Antibody Fv design against ZapA

The target was cell division protein ZapA from Alphaproteobacteria: MSEVEVAINGRKYQIACDDGQEAHLNRLGEYVDRRVKELVTAVGQVGDSRLLVMVSLMIADELAESSSDSKPSTSEADLSVSSEQLEDRVSEIVDAAAARIEAATAGIAAKAVL

The starting Fv, numbered sequentially along each chain (H: heavy, L: light; target residues have no prefix), was: VH: QVQLVQSGAEVKKPGSSVKVSCKASGGSITNSIVSWVRQAPGQGLEWMGWIFLLFDIENYAQKFQGRVIITADESSNTAYMELNSLKSEDTAVYYCAKAENKSERLYSILFSQELDIWGQGTMVTVSS VL: DIVLTQTPLSLPVSLGDQASISCRSSQSLQDSLFPNDFHWYLQKPGQSPKLLIYKVSNRFSGVPDRFSGSGSGTDFTLKISRVEAEDLGVYFCSQISGGLRATFGAGTKLELK

Predicted starting complex, target first:
Amino acid sequence: MSEVEVAINGRKYQIACDDGQEAHLNRLGEYVDRRVKELVTAVGQVGDSRLLVMVSLMIADELAESSSDSKPSTSEADLSVSSEQLEDRVSEIVDAAAARIEAATAGIAAKAVL
Amino acid sequence: QVQLVQSGAEVKKPGSSVKVSCKASGGSITNSIVSWVRQAPGQGLEWMGWIFLLFDIENYAQKFQGRVIITADESSNTAYMELNSLKSEDTAVYYCAKAENKSERLYSILFSQELDIWGQGTMVTVSS
Amino acid sequence: DIVLTQTPLSLPVSLGDQASISCRSSQSLQDSLFPNDFHWYLQKPGQSPKLLIYKVSNRFSGVPDRFSGSGSGTDFTLKISRVEAEDLGVYFCSQISGGLRATFGAGTKLELK
Repeated sequence: MSEVEVAINGRKYQIACDDGQEAHLNRLGEYVDRRVKELVTAVGQVGDSRLLVMVSLMIADELAESSSDSKPSTSEADLSVSSEQLEDRVSEIVDAAAARIEAATAGIAAKAVL
Repeated sequence: QVQLVQSGAEVKKPGSSVKVSCKASGGSITNSIVSWVRQAPGQGLEWMGWIFLLFDIENYAQKFQGRVIITADESSNTAYMELNSLKSEDTAVYYCAKAENKSERLYSILFSQELDIWGQGTMVTVSS
Repeated sequence: DIVLTQTPLSLPVSLGDQASISCRSSQSLQDSLFPNDFHWYLQKPGQSPKLLIYKVSNRFSGVPDRFSGSGSGTDFTLKISRVEAEDLGVYFCSQISGGLRATFGAGTKLELK
């Protein structure tokens, strides 16, 4: 059992992973962070919850486009499995980041109100 | 075919406020970025700001920050631009505009914002 | 904060002339997340602006092929190979940058001599 630190929009998250998956999870985290930075450049710092919902939709759009672009002349089973594996990995990272951001946001809001 | 229809001309006194409406038909404004651009008589175009109602976000040109409020209402499919503390140099035609987003993909919406759909304009005259 | 400078501000022509309008940006548009997010609009008297050329060189639907756009970096040009009466009006260049913030040039009035 290992941990990887993933930075998304300047906030750090410790994510547990299987041994040997550290580099892969780091690369996925860097991909998500790059997409969030693009969104911040486009629309500004509109809050981590909004940015993560927006990046999730952009990644889901990419996954849908990737699946529909698959050419049937190759093994469709191999391409379909690859697309589904990618969707699952991306969804897991985004869900974990969203949950941590929601927990951190709730803590900040509780301090500001009280 | 999306169309943008704006409210009628207004005459205002200095120090007052104006709120211009922009009603869309033939498509929802919720999934669109609606921009506001003004043009003083005999002058060029000046971007004021935009709203993206789906995510409840907006951005304003620095010149208008603190004086302009851009809002939208999903149920009436209408965007609004309110300009406060009016001065004579605010006399202009005010336009709402948007891109015709042919793709529902968020990336396309954000990065294809050339304005090809314009309202008819609303003349706002500020005089004593 | 990107400033677009159009030249000339007035361009008197005869019908059938070639016309060329220049637009220069205060910063390179190649370095932004929005590469080539540069557009041309035509506004005729009493009308709203109309999109003419988008993303530097793409003619919008219904725009005749006598219009062409070109450029990169800081320097952009709109050319009209043979001016017709319906081409008269004010041309604006425009760019979009971070924050989806747009700026416009001051305009070039294309008018008969």

All structures and binding effects described here were predicted by computation, and none was measured in a laboratory.

Step 1. With H:L106W and H:Y107W in CDR-H3 and L:G98Q in CDR-L3, the variant scored about level with the parent sequence, which was kept. The tryptophans retained the contacts with M54, M58 and D61 and reached L57 and E62, while the glutamine rested against T41. However, H:R105 lost its hydrogen bond to the D61 backbone and H:F111 left A42, perhaps cancelling those gains.

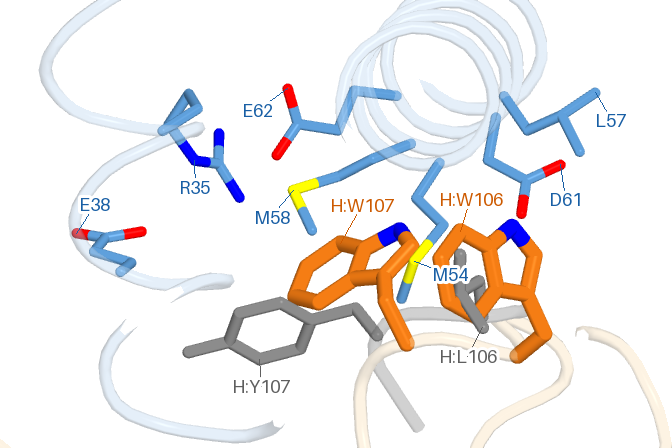
H:L106W and H:Y107W near M54, L57, M58, D61 and E62, with old side chains gray, new ones orange and target residues blue. In every panel, a dashed line is a polar contact in that particular model; only those that persist from model to model count as bonds in the text.

Step 2. Combining H:F55G, H:L106I, H:F111Y and L:L33I put the variant far below the parent sequence. It had no reliable predicted pose. In the parent, H:F55 of CDR-H2 lay against M54 and L57, so removing its ring may have uncovered a hydrophobic patch, although all four substitutions altered contact residues.

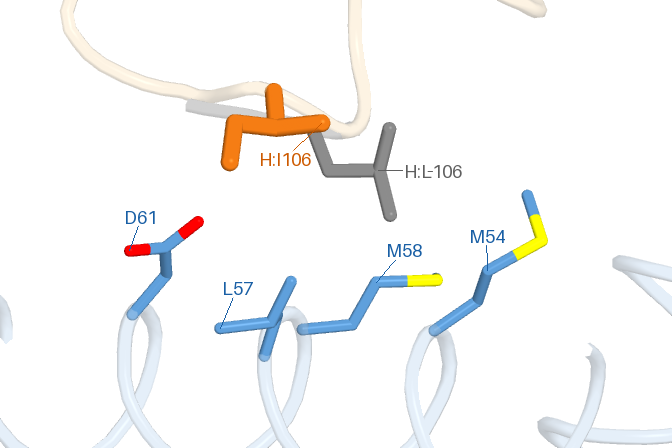
H:L106I overlaid on the parent pose beside M54, L57, M58 and D61.

Step 3. The set H:I57V, H:R105H, H:L110F and L:L33I underperformed badly in silico and could not be placed with confidence. H:R105 had formed a salt bridge with E65, which a shorter, mostly neutral histidine would struggle to maintain. Valine also offered less surface to V43, V46 and R50 than H:I57 had.

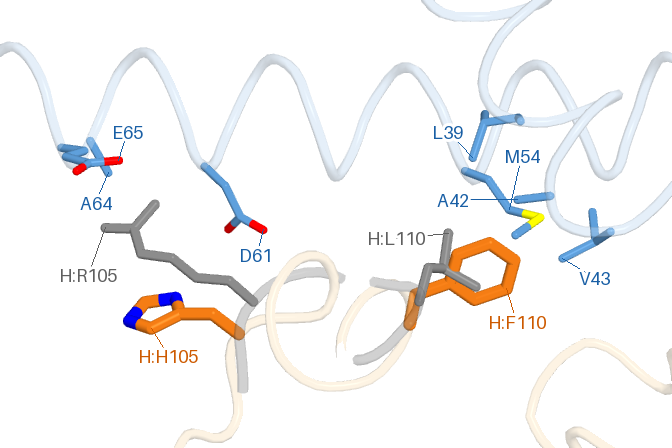
H:R105H and H:L110F overlaid on the parent pose near L39, V43, M54, D61 and E65.

Step 4. H:L110K, L:F34Y and L:G98E together scored far below the parent sequence. No dependable pose emerged. Lysine would have put a charge where H:L110 grazed the nonpolar L39, V43 and M54, a plausible cost. The tyrosine also added a hydroxyl to a CDR-L1 ring that had leaned on A42.

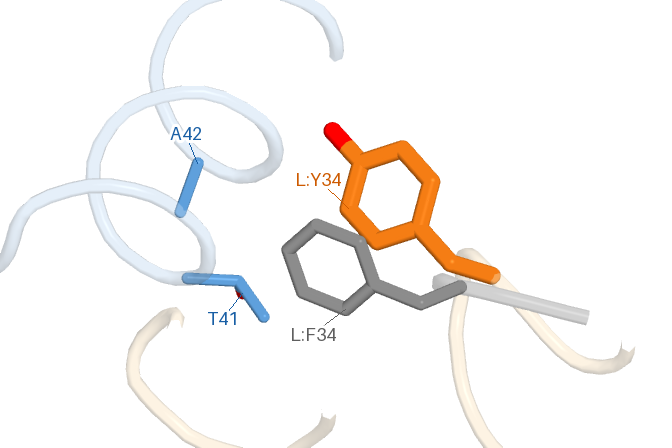
L:F34Y overlaid on the parent pose beside T41 and A42.

Step 5. A variant carrying H:L110I, L:L33P and L:V56I outperformed the parent sequence in silico and replaced it. H:I110 added a light touch on A42, L:P33 kept T41 but gave up E38, and L:I56 in CDR-L2 made no lasting contact. Nearby, H:L106 gained L57, H:F111 gained E38 and L:L100 settled against A42. A closer fit of neighboring residues may therefore explain the gain.

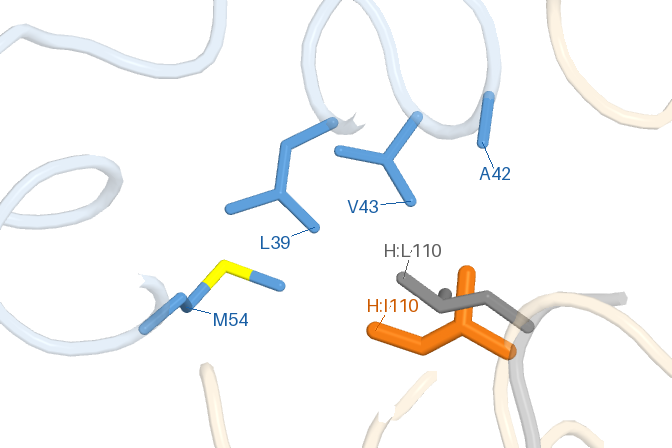
H:L110I near L39, A42, V43 and M54, with the parent overlaid on the variant's pose.

Step 6. H:E100D, H:S112D and L:G98D introduced three aspartates, and the result scored above the parent sequence, so all were carried forward. The contacts did not explain this. Neither CDR-H3 position engaged the target steadily, L:D98 only brushed T41 as the glycine had, and L:G99 lost its backbone hydrogen bond to A42.

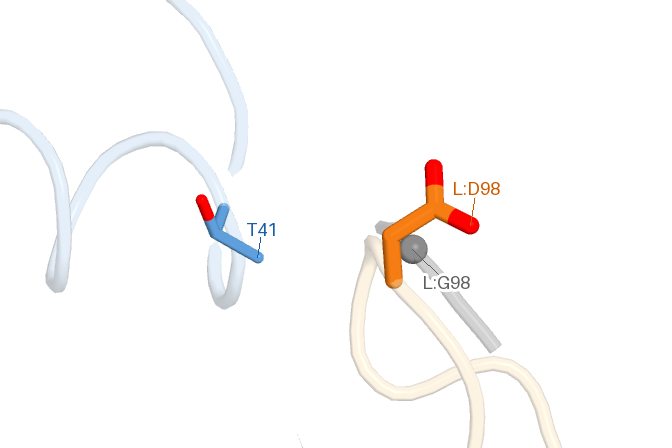
L:G98D beside T41.

Step 7. With H:D56N, H:L106V and L:L100F, the design underperformed the parent sequence in silico. H:N56 remained marginal at R50, H:V106 kept L57, M58 and D61, and L:F100 extended to V43. The pose shifted, pressing H:I110 against L39, M54 and M58. These added contacts brought no net benefit, and removing a negative charge near R50 may have hurt.

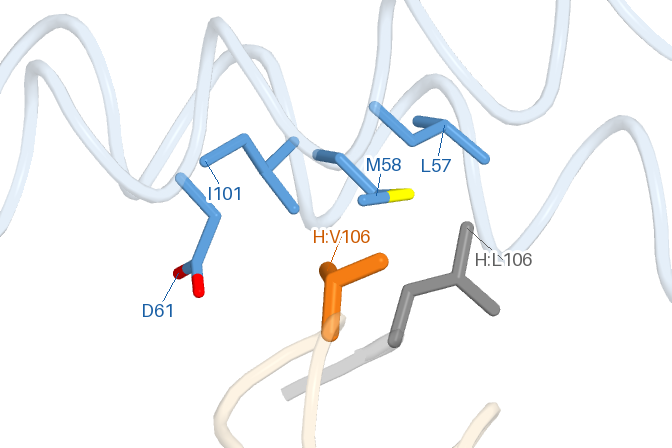
H:L106V near L57, M58 and D61, with the parent overlaid on the variant's pose.

Step 8. The substitutions H:A99N, H:E104G, L:L29Q and L:F38V scored above the parent sequence and were adopted. Only H:104 approached the target, skimming D61 both before and after. Removing its carboxylate may have eased repulsion, but the contacts gave no clear explanation, and the other three could have acted indirectly.

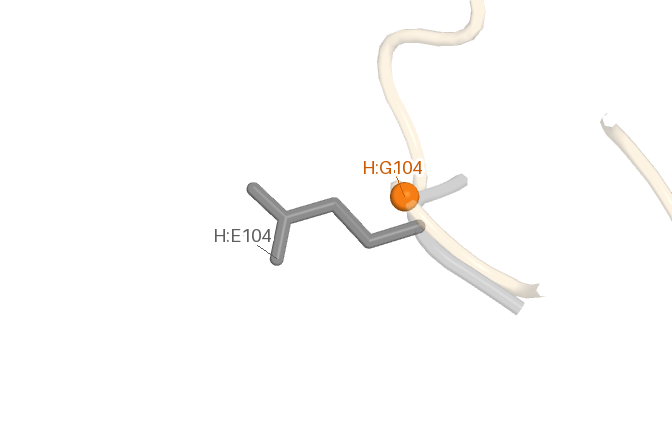
H:E104G, with the parent overlaid on the variant's pose and no target residue close enough to draw.

Step 9. H:F55L, H:L106D and L:F34Y produced a variant that scored far below the parent sequence. Its placement was uncertain. Aspartate would have brought a charge to the hydrophobic L57 and M58, close to the like-charged D61. Leucine may also have covered M54 and L57 less well than the ring of H:F55.

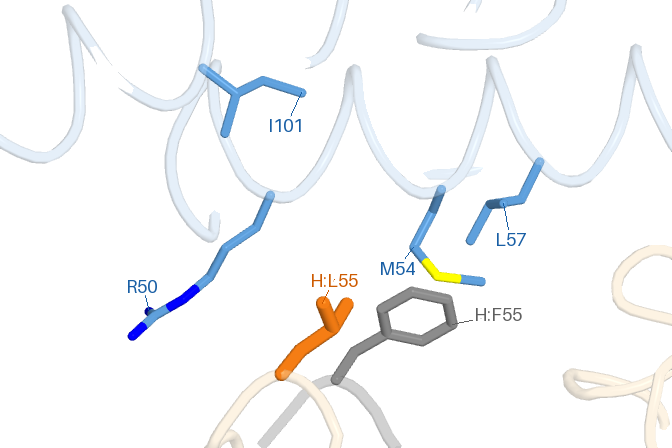
H:F55L near R50, M54 and L57.

Step 10. Introducing H:D56E, H:F111L, L:P33G and L:F34T led to heavy underperformance in silico. H:F111 had spanned E38, L39 and A42, whereas leucine merely grazed A42. Both CDR-L1 positions let go of the target, and hydrogen bonds disappeared between the H:56 backbone and R50 and between H:Y107 and E38. The smaller side chains apparently left this helix poorly covered.

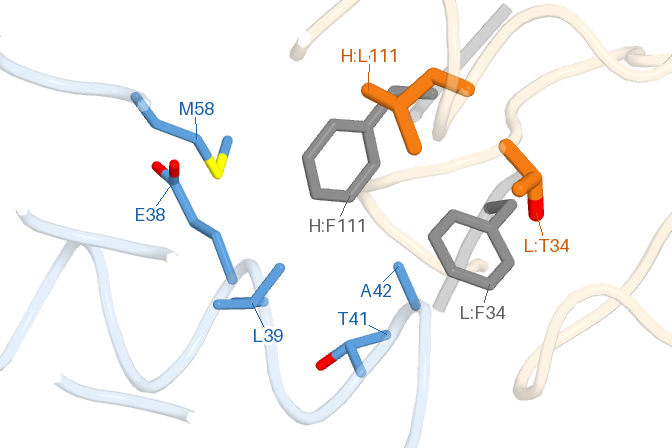
H:F111L and L:F34T near E38, L39, T41 and A42.

Step 11. The combination of H:F55I, H:G104D, H:R105Q and H:F111K fell far below the parent sequence. No trustworthy complex was predicted. Glutamine could not replace the salt bridges from H:R105 to D61 and E65, and H:D104 restored a negative charge near D61. Two aromatic contacts were removed as well, leaving several possible causes.

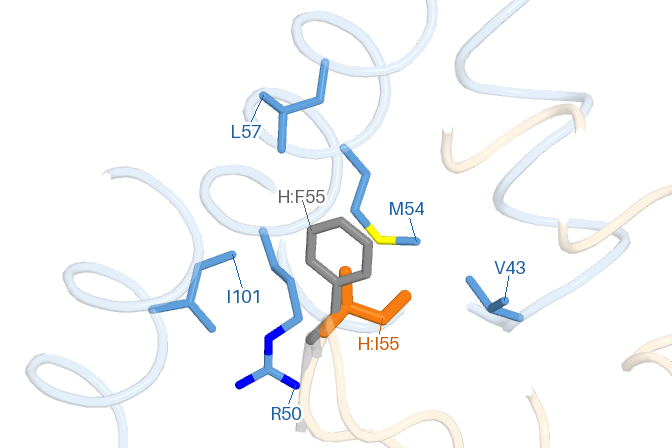
H:F55I overlaid on the parent pose near R50, M54 and L57.

Step 12. With H:D56E, H:R105D and L:F34S, the variant scored below the parent sequence. The charge reversal exchanged both salt bridges for an aspartate close to D61, probably a repulsive pairing. L:S34 no longer reached T41 or A42, H:E56 lost the backbone hydrogen bond to R50, and H:Y107 again left E38.

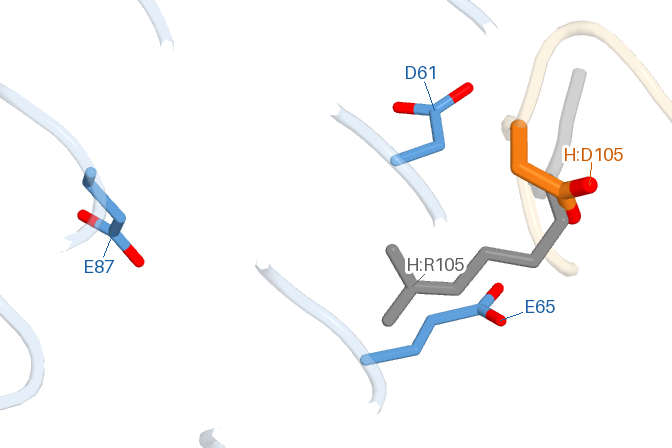
H:R105D near D61 and E65.

Step 13. H:L106Y, H:F111H and L:G99M underperformed the parent sequence in silico by a wide margin. In a shifted pose, H:Y106 kept L57 and D61 but lost M58, and the more polar H:H111 abandoned E38, L39 and A42. H:R105 lost its bridge to D61, and H:Y107 its hold on E38. New contacts from L:M99 to V43 and G44 evidently did not compensate.

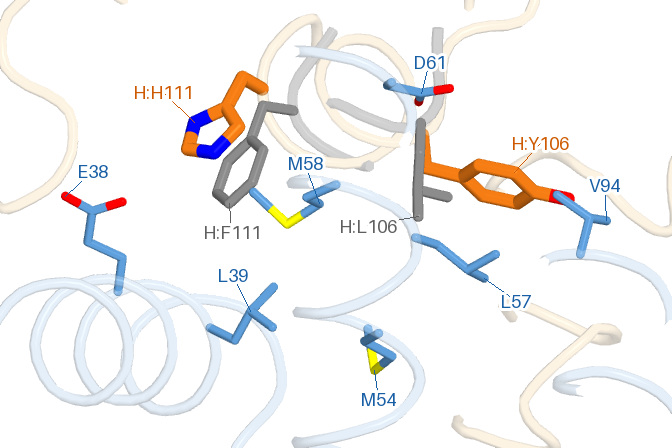
H:L106Y and H:F111H near E38, L39, L57, M58 and D61.

Step 14. A design with H:L54M, H:R105L, H:L106R and H:F111M scored far below the parent sequence. The pose moved and two residues traded roles, with H:L105 meeting L57 and H:R106 bridging to E65. The D61 salt bridge and the H:106 contact with M58 were lost. H:M111 only skimmed E38 and A42, and H:M54 lost a faint contact with V94. Relocating the charge did not appear sufficient.

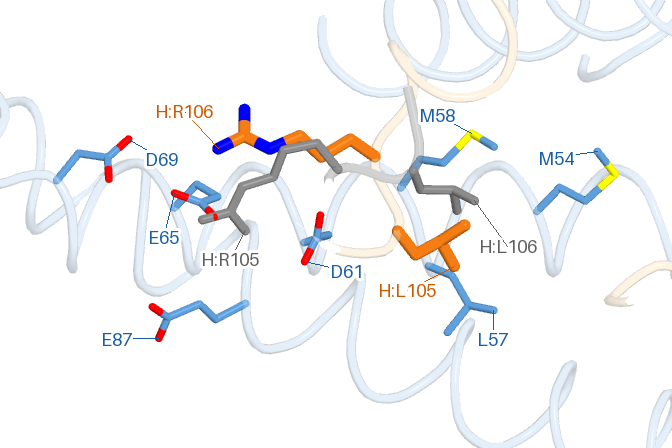
H:L106R and H:R105L near L57, M58, D61 and E65.

Step 15. H:L54Y, H:I57Y and L:F34L jointly underperformed in silico, and the drop was large. H:Y54 reached L57, but H:Y57 retained only V46 from the isoleucine's contacts with V43, V46, R50 and M54. L:L34 disengaged and H:W50 left V43. The pose shifted, possibly because the bulkier rings did not fit the original arrangement.

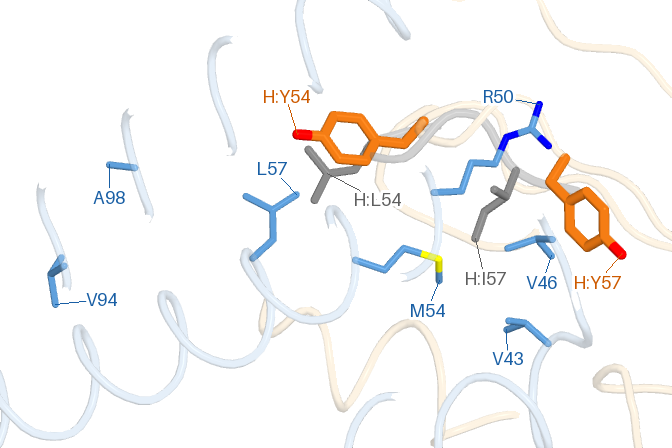
H:I57Y and H:L54Y near V43, V46, R50, M54 and L57.

Step 16. With H:F55N, H:D56P and L:L100S, the variant landed far below the parent sequence. The pose changed, and the small, polar H:N55 only brushed R50 and M54, leaving L57 altogether. H:P56 kept the backbone hydrogen bond to R50, and L:S100 exchanged nonpolar contact with A42 for an extra hydrogen bond. Reduced hydrophobic coverage was a likely cost.

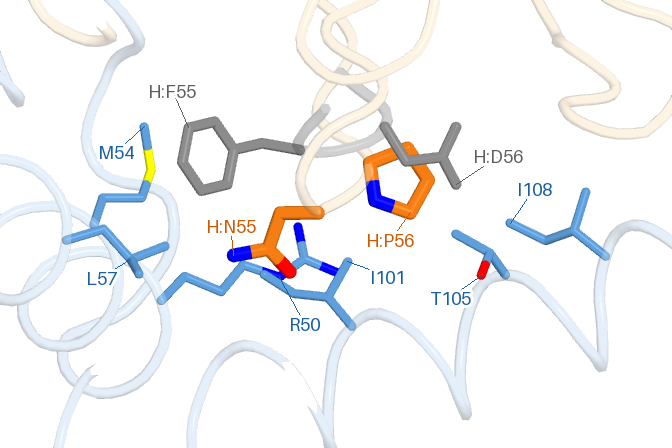
H:F55N and H:D56P near R50, M54 and L57.

Step 17. The CDR-H2 substitutions H:L54W, H:F55H and H:I57T scored far below the parent sequence. H:W54 took up M54 and L57, while H:H55 moved toward V43 and V46, keeping M54 and its backbone bond to R50. H:T57 held only V46, H:Y107 lost M58 and H:F111 lost L39. The more polar histidine and threonine probably suited this largely nonpolar surface less well.

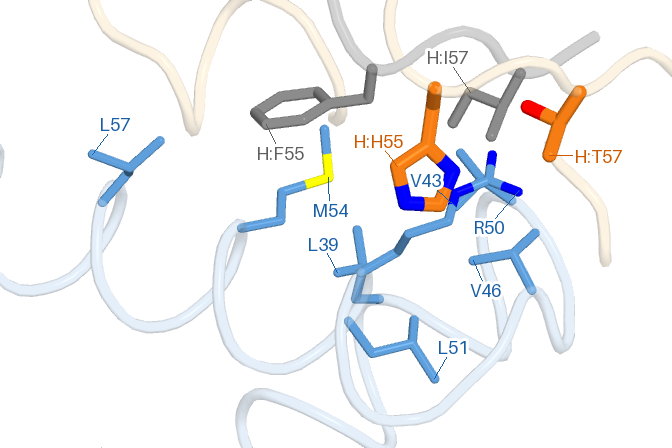
H:F55H and H:I57T near V43, V46, R50, M54 and L57.

The best design came from step 8 and carried the substitutions of steps 5, 6 and 8. It scored far above the starting Fv and had a confidently predicted interface: VH: QVQLVQSGAEVKKPGSSVKVSCKASGGSITNSIVSWVRQAPGQGLEWMGWIFLLFDIENYAQKFQGRVIITADESSNTAYMELNSLKSEDTAVYYCAKNDNKSGRLYSIIFDQELDIWGQGTMVTVSS VL: DIVLTQTPLSLPVSLGDQASISCRSSQSQQDSPFPNDVHWYLQKPGQSPKLLIYKISNRFSGVPDRFSGSGSGTDFTLKISRVEAEDLGVYFCSQISDGLRATFGAGTKLELK

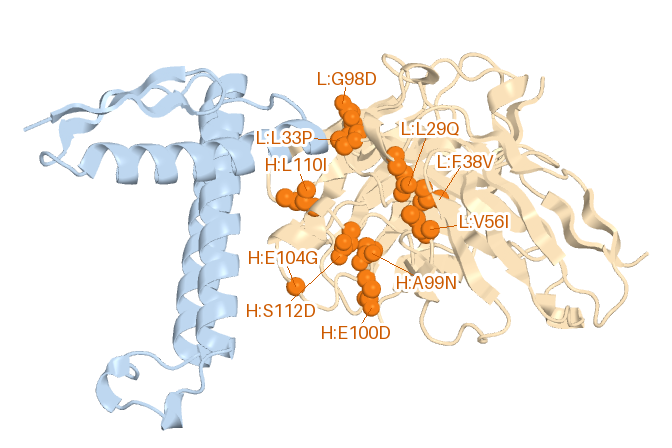
The final complex, with the target pale blue, the binder pale orange and side chains that differ from the start as orange spheres.

The predictions favored hydrophobic coverage of the target's helices: H:F55 over M54 and L57, H:I57 across V43, V46, R50 and M54, H:W50 at V43, and H:L106 against L57 and M58. Tryptophan was tolerated at H:106 in one combination. Around E38, L39, T41 and A42, they favored the aromatic H:Y107, H:F111 and L:F34, supported by L:P33 and an aliphatic residue at H:110. The acidic D61 and E65 were best matched by arginine at H:105. Backbone hydrogen bonds completed the interface, from H:F55 and H:D56 to R50, H:L106 to D61, L:G99 to T41 and L:L100 to A42.

The gains came from substitutions at the margins or away from the target that preserved this core. The predictions disfavored sets that replaced H:F55, H:I57, H:R105, H:F111 or L:F34, put charge into the hydrophobic patch, or added acid beside D61. Every step changed several residues, so these preferences were inferred from combinations, and no single substitution's effect was isolated.